The surface this nanobody covers is built mainly from beta strands and the loops beside them, and it mixes exposed aromatic rings with small polar residues and charges of both signs. It belongs to a head-tail adaptor protein from Microbacteriaceae. Every structure and binding change described here comes from computation on predicted complexes, not from measurement.

Target sequence: MTARYEPIVIRRAVEVFNPDGDPVGTDWADHLTLSGKFAPSNPSEALEVGKNTVITGGTVYARDLPARPDITSNDRARVRGVEYPIDGEVGAWLRQSTWAVQFAIKAAI

Starting nanobody: QLQLVESGGGLVQAGGSMRLSCAASRNIEYAEVGWHRQAPGKQRELVAKIVLSSPQYADSVKGRFTISRDNTKNTVYLQMNSLKVEDTAVYYCAAYDYDDDEEYWGQGTQVTVSS

Co-folded model of the target and the binder:
């Protein structure tokens, strides 16, 4: 089923430091926002989002980006308020004169 | 348009192995490609799919089946090991292109696992 384009927030880990400059942990910050399609691996899951359905995998696709998106496999994607780890390679390519990006996600943390 | 042609099906004894191929008529590197199967009297079910290099599997085939792709040949493979009689079905290749929202299906290849 074709998903409509919606906001997908890329989240990136940032190190947290104490006043002495020592690393003490990791936080997550909004890195960039895509207007993208989110397609859970099971189409029935897409129809039931928000009904205690567990999303076990899926695909994010976006296009019409003005520059190559700075997204890595260590980032997370937040979709409809749920944060998913990126699973594997982030594919990015020139589509005509703009950039497109595609990657898989896995179960929410 | 995109044409998909499955091959590699046939008759195999339980416990055996078989590899299916799905040859595409154009580049499918950025398409989501999957294998589905349909046994007689049952609904078609997803077996495996691959997005870029990230595979996903139905629980019934995990550890036995491996999906892979060779983008230089526009081909996706399904390696089926430790085959069971329950794996008997027509296997279909399907591709979905998120850019144009088009879904493409092959004609299917029969896999028969005998005991």
């Amino acid at each position: 089923m074709t998903a409509r384009y919606e906001p997908i927030v890329i989240r990136r880990a940032v190190e947290v430091f104490n006043p002495d400059g020592d690393p003490v942990g990791t936080d997550w910050a909004d890195h960039l926002t895509l207007s993208g399609k989110f397609a859970p691996s099971n189409p029935s899951e897409a129809l039931e989002v928000g009904k205690n359905t567990v999303i076990t995998g899926g695909t994010v696709y976006a296009r019409d980006l003005p520059a190559r998106p700075d997204i890595t496999s260590n980032d997370r994607a937040r979709v409809r308020g749920v944060e998913y780890p990126i699973d594997g390679e982030v594919g990015a390519w020139l589509r005509q004169s703009t950039w497109a990006v595609q990657f898989a996600i896995k179960a929410a943390i | 348009q995109l044409q998909l042609v499955e091959s590699g099906g046939g008759l195999v004894q339980a416990g055996g192995s078989m590899r299916l191929s799905c040859a595409a008529s154009r580049n499918i590197e950025y398409a989501e490609v999957g294998w589905h199967r349909q046994a007689p009297g049952k609904q078609r079910e997803l077996v495996a799919k691959i997005v870029l290099s990230s595979p996903q599997y139905a629980d019934s085939v995990k550890g036995r089946f491996t999906i892979s792709r060779d983008n230089t040949k526009n081909t996706v493979y399904l390696q089926m090991n430790s085959l069971k009689v329950e794996d008997t079905a027509v296997y279909y290749c399907a591709a979905y292109d998120y850019d144009d929202d088009e879904e493409y299906w092959g004609q299917g290849t029969q896999v028969t696992v005998s005991s």

Residues are numbered sequentially along each chain, not by an antibody scheme. Each variant is made from the reference, the best design so far, and compared with it. The starting nanobody is the first reference.

The first substitution, D101H, lies in the binder's CDR3, where the aspartate rests against target T2 and forms a salt bridge with target K37. Predicted affinity decreases sharply, and the nanobody can no longer be placed on the target with confidence. Histidine is bulkier and mostly neutral, so the likely cost is the loss of a negative partner for the lysine.

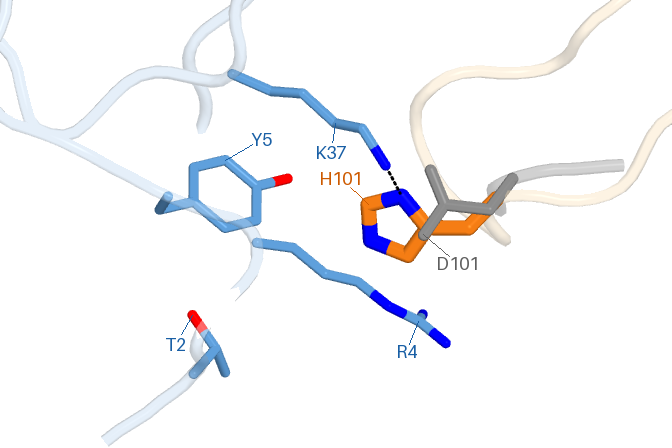
D101H, with the old side chain in gray, the new one in orange, and target residues T2, R4, Y5 and K37 in blue. These views use one predicted model apiece and draw its polar contacts as dashes; the text counts only contacts that most of the models share.

In CDR1, Y30F removes the hydroxyl from a tyrosine that lies against target W93 and hydrogen-bonds through its backbone to target Q102. The variant is a poorer predicted binder, with no reliable pose to inspect. Phenylalanine could in principle supply both the ring and the backbone bond, so the known contacts do not explain the preference for tyrosine.

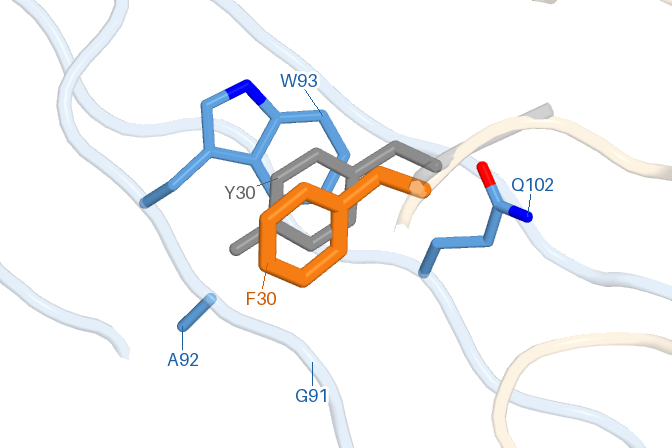
Y30F beside target G91, W93 and Q102.

V51T changes a CDR2 valine that sits against target T59 and Q102. The substitution is predicted to weaken binding, and the geometry of the complex becomes uncertain. Threonine has nearly the shape of valine but trades a methyl for a hydroxyl, which suggests that this spot suits a nonpolar side chain even though its target neighbors are polar.

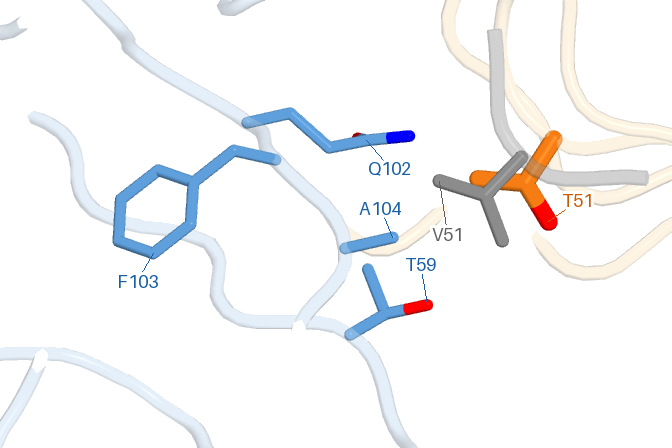
V51T with target T59, Q102, F103 and A104.

Next door, L52Y puts an aromatic ring in place of a leucine that touches only target G91. Predicted affinity increases, and this variant becomes the reference. The tyrosine extends along target E89, V90 and G91. Glycine has no side chain and leaves the backbone exposed, so a flat ring probably covers this stretch better than a branched leucine does.

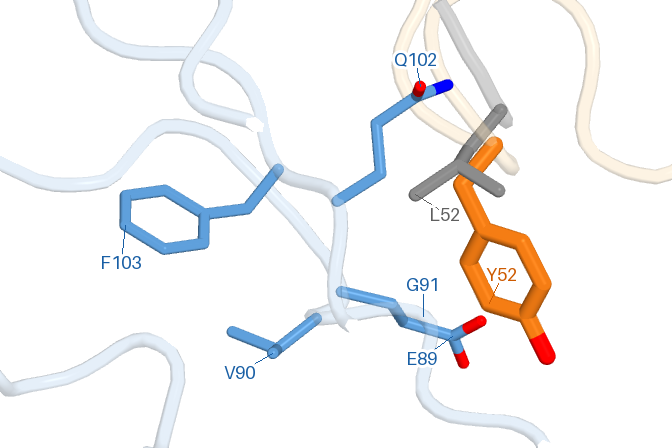
L52Y near target E89, V90 and G91.

With Y52 in place, E32H replaces the CDR1 glutamate that hydrogen-bonds to target T59. The result is a much poorer predicted binder whose position on the target is unresolved. Histidine can also form hydrogen bonds, but it has a different reach and no negative charge, and either difference could matter.

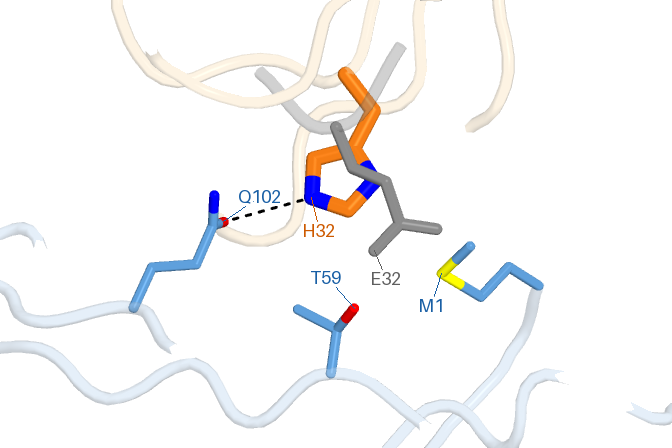
E32H with target M1, T59 and Q102.

Y98F alters a CDR3 tyrosine that lies across target K37, A39, T59 and Y61 and makes a backbone hydrogen bond to K37. Predicted affinity decreases. Phenylalanine keeps all of these contacts, so they offer no explanation. The hydroxyl may simply be more comfortable in these partly polar surroundings, and the reference keeps its tyrosine.

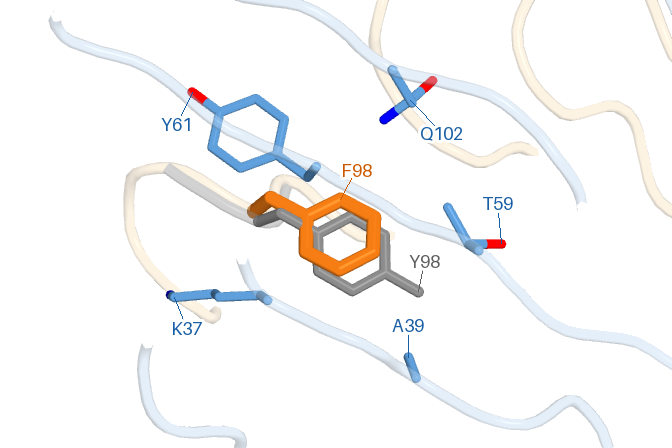
Y98F among target K37, A39, T59 and Y61.

D99K reverses a charge in CDR3. The aspartate forms salt bridges with target R63 and R95, hydrogen-bonds to target Y61, and fits closely against Y61 and R95. This change is predicted to weaken binding greatly, and no dependable pose emerges. A lysine would give up both salt bridges and bring a positive charge toward the arginines, making electrostatics the likely cause.

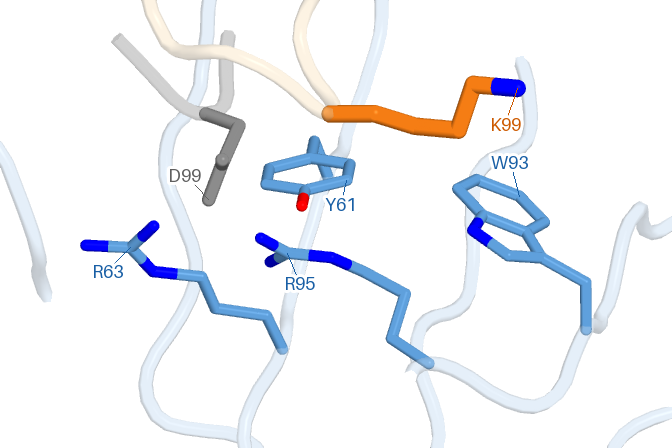
D99K with target Y61, R63, W93 and R95.

V51L lengthens the CDR2 valine, which in the current reference touches target T59, Q102, F103 and A104. Predicted affinity decreases steeply, leaving the binding mode in doubt. Leucine is nonpolar too, but it is larger and branches farther from the backbone. Together with the threonine result, this points to a snug site where shape matters as well as hydrophobicity.

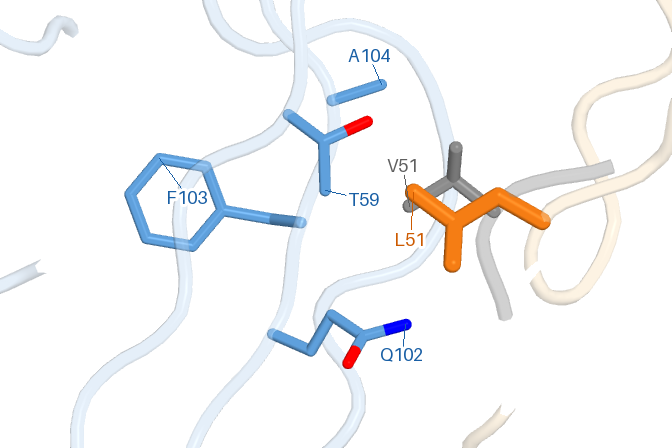
V51L beside target T59, Q102, F103 and A104.

The next variant combines Y52L with Y98F. It restores leucine where the binder's Y52 covers target E89, V90 and G91, and removes the hydroxyl where Y98 meets target K37, A39, T59 and Y61. It is a far poorer predicted binder and has no trustworthy pose. Leucine at 52 and phenylalanine at 98 have each fared worse than tyrosine in single comparisons, so their costs plausibly accumulate.

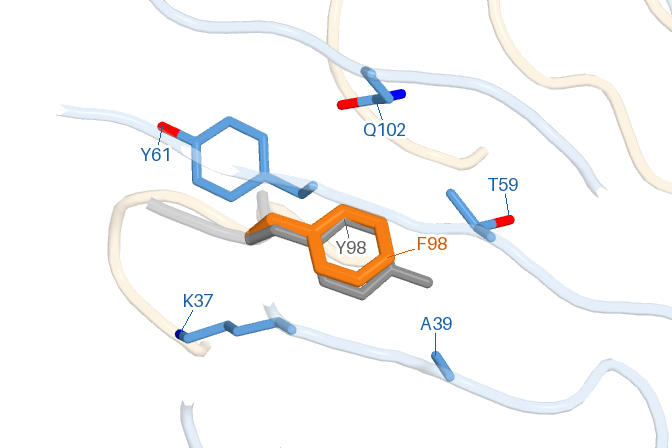
The Y98F substitution of this pair, with target K37, A39, T59 and Y61.

S53K places a lysine in CDR2, where the serine hydrogen-bonds to target E89. Predicted affinity decreases, even though the lysine lies against E89 and forms a salt bridge with it. An ion pair at a protein surface may not repay the cost of ordering a long side chain and stripping water from both charges. A new salt bridge is therefore no guarantee of a better design.

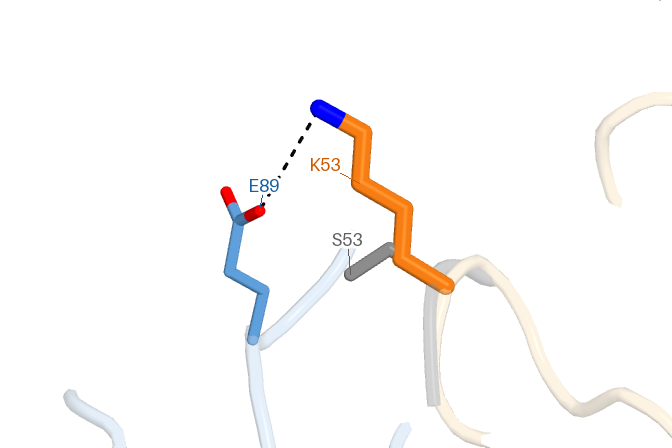
S53K next to target E89.

Y98V and D99L together make two neighboring CDR3 positions aliphatic. The tyrosine spans target K37, A39, T59 and Y61, while the aspartate engages target Y61, R63 and R95. The pair is predicted to weaken binding severely, and the complex cannot be modelled with confidence. Valine offers less surface than a ring and leucine cannot pair with arginine, so both may contribute, but their shares cannot be separated.

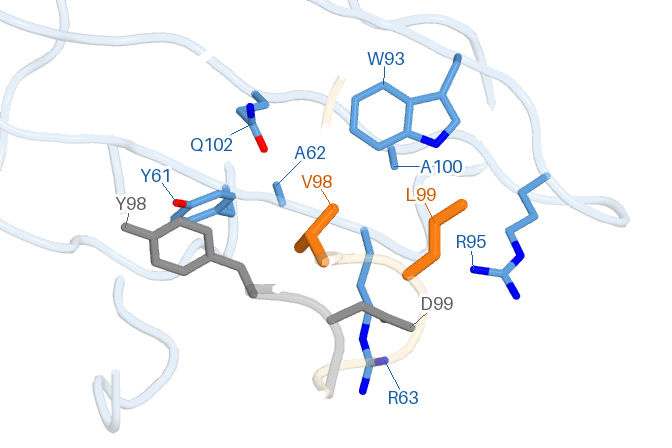
Y98V and D99L with target Y61, R63, W93 and R95.

Another variant joins V51I to Y98F, enlarging the valine that meets target T59, Q102, F103 and A104 and again trimming the tyrosine over target K37, A39, T59 and Y61. It is a poorer predicted binder than the reference. I51 loses touch with F103, F98 loses A39, and the binder's Q56 gives up a hydrogen bond to the backbone of target I105. Since Y98F is unfavorable alone, the effect of isoleucine is unclear, although it does not rescue the variant.

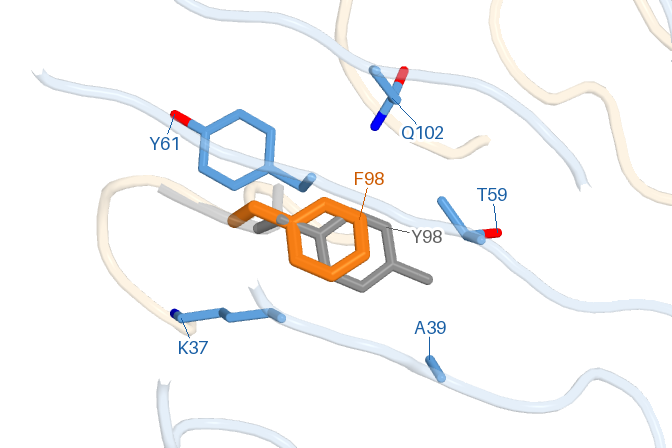
Y98F in the variant that also carries V51I, with target K37, A39, T59 and Y61.

E32Q exchanges the CDR1 glutamate that bonds to target T59 for its neutral amide counterpart. Predicted affinity decreases by a wide margin, with no well-defined pose. Glutamine preserves the length and can still hydrogen-bond. Because histidine also fares badly here, the carboxylate itself seems important, either as a strong acceptor or for its charge.

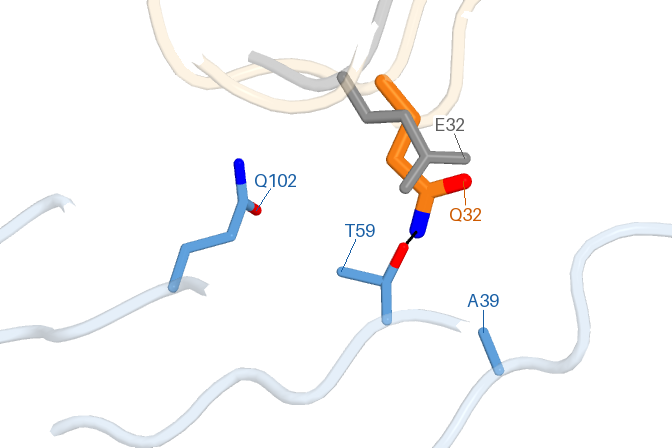
E32Q near target A39, T59 and Q102.

Q56Y changes a CDR2 glutamine that touches target G57 and hydrogen-bonds to target S41 and the backbone of target I105. The substitution is predicted to strengthen binding, and it joins Y52 in the new reference. The tyrosine lies against S41 and G57 and makes a hydrogen bond to target T56. A broad ring over small residues, with a polar tip that finds its own partner, apparently outweighs the bonds the glutamine provides.

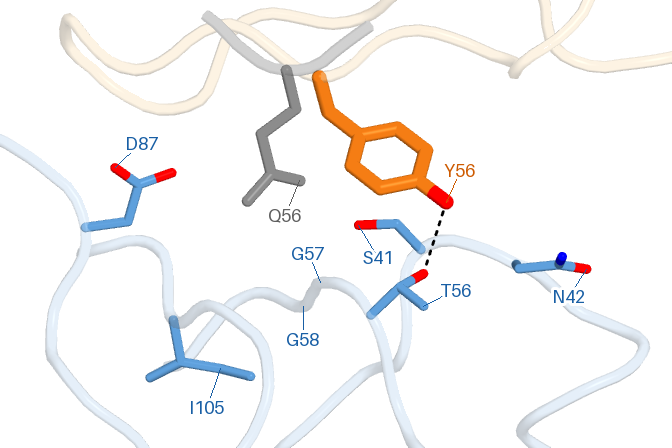
Q56Y with target S41, T56, G57 and I105.

D99E adds a methylene to the CDR3 aspartate that bonds to target Y61 and pairs with target R63 and R95. This variant is a poorer predicted binder. The glutamate retains the interactions with Y61 and R95 but loses the salt bridge to R63. Negative charge alone is evidently not enough, and the shorter side chain probably holds it where both arginines can reach.

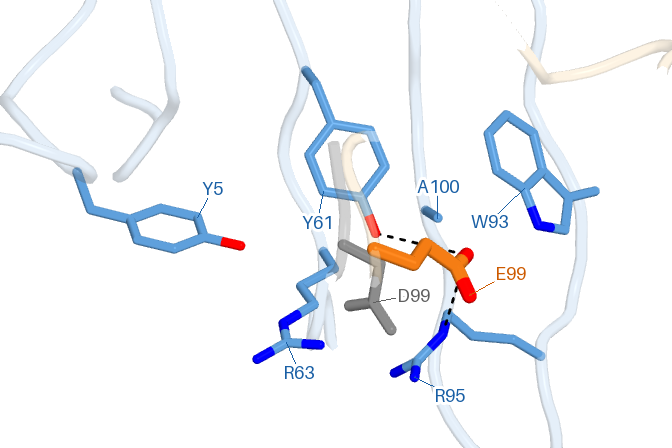
D99E among target Y61, R63, W93 and R95.

A31F and Y52F introduce phenylalanines in CDR1 and CDR2. The alanine only grazes target Q102, and the tyrosine covers target E89, V90 and G91. Predicted affinity increases, so both substitutions pass into the reference. F52 keeps E89 and G91, leaves V90, and reaches target W93 and Q102, while F31 makes no lasting contact with the target. Elsewhere, the binder's Y56 settles against target T56 and its V51 loses target A104. The contacts suggest that the less polar ring at 52 fits well beside the tryptophan, but F31 could help indirectly by shaping its loop, and neither substitution is tested alone.

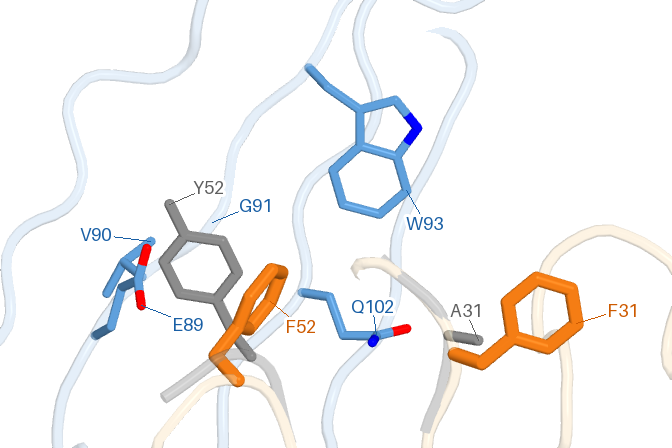
Y52F and A31F with target E89, V90, G91, W93 and Q102.

F52H and Y56Q make CDR2 more polar. The phenylalanine contacts target E89, G91, W93 and Q102, and the tyrosine covers target S41, T56 and G57 with a hydrogen bond to T56. Together the substitutions are predicted to weaken binding greatly, and neither is kept. H52 holds on to G91 alone, and Q56 merely brushes target S41, G58 and A104. The binder also loses the backbone bond from Y30 to target Q102 and the packing of S54 against target D87. Removing both larger rings seems to loosen the surrounding interface. Glutamine at 56 has already compared poorly with tyrosine, so the share due to histidine is uncertain.

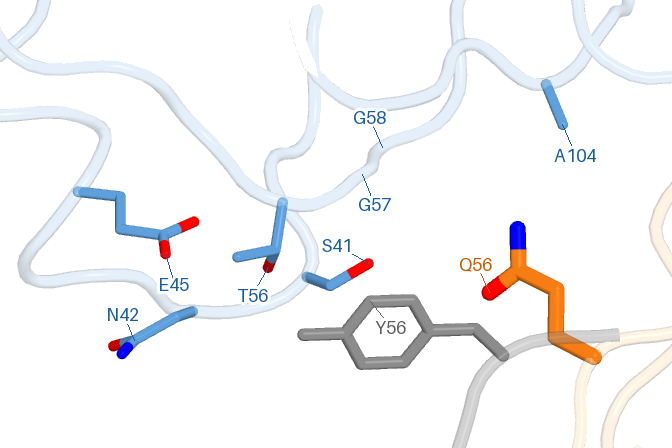
The Y56Q substitution of this pair, with target S41, T56, G57, G58 and A104.

The best design overall carries A31F, L52F and Q56Y relative to the starting nanobody. It is a far better predicted binder than the start, and its interface is modelled with confidence.

Final nanobody: QLQLVESGGGLVQAGGSMRLSCAASRNIEYFEVGWHRQAPGKQRELVAKIVFSSPYYADSVKGRFTISRDNTKNTVYLQMNSLKVEDTAVYYCAAYDYDDDEEYWGQGTQVTVSS

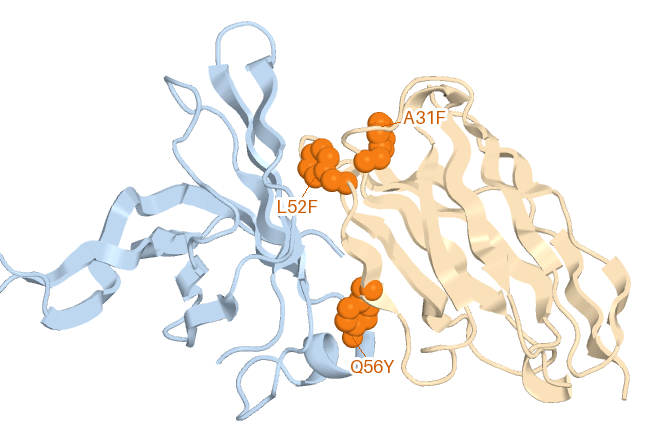
The whole final complex, with the target in pale blue, the binder in pale orange, and the side chains that differ from the start as orange spheres.

For this target, the predictions favor a binder that combines precisely placed acidic groups with aromatic rings over the small residues of the surface. In CDR3, they call for aspartate at 99 to pair with target R63 and R95, and aspartate at 101 to pair with target K37. In CDR1, they call for glutamate at 32, facing target T59. Tyrosine is preferred to phenylalanine both at 30, against target W93, and at 98, over target A39, T59 and Y61.

The predicted gains all involve CDR2. Position 52 favors a large ring over target G91, either tyrosine or, best of those tried, phenylalanine accompanied by F31. Position 56 favors a tyrosine that covers target S41 and G57 and bonds to target T56, while position 51 does best with a compact, nonpolar valine. The predictions argue against neutralizing the acids, reversing or lengthening the one at 99, making 51 polar or bulkier, and putting lysine at 53 opposite target E89. Even substitutions that look conservative can lower predicted affinity here, so each needs its own comparison.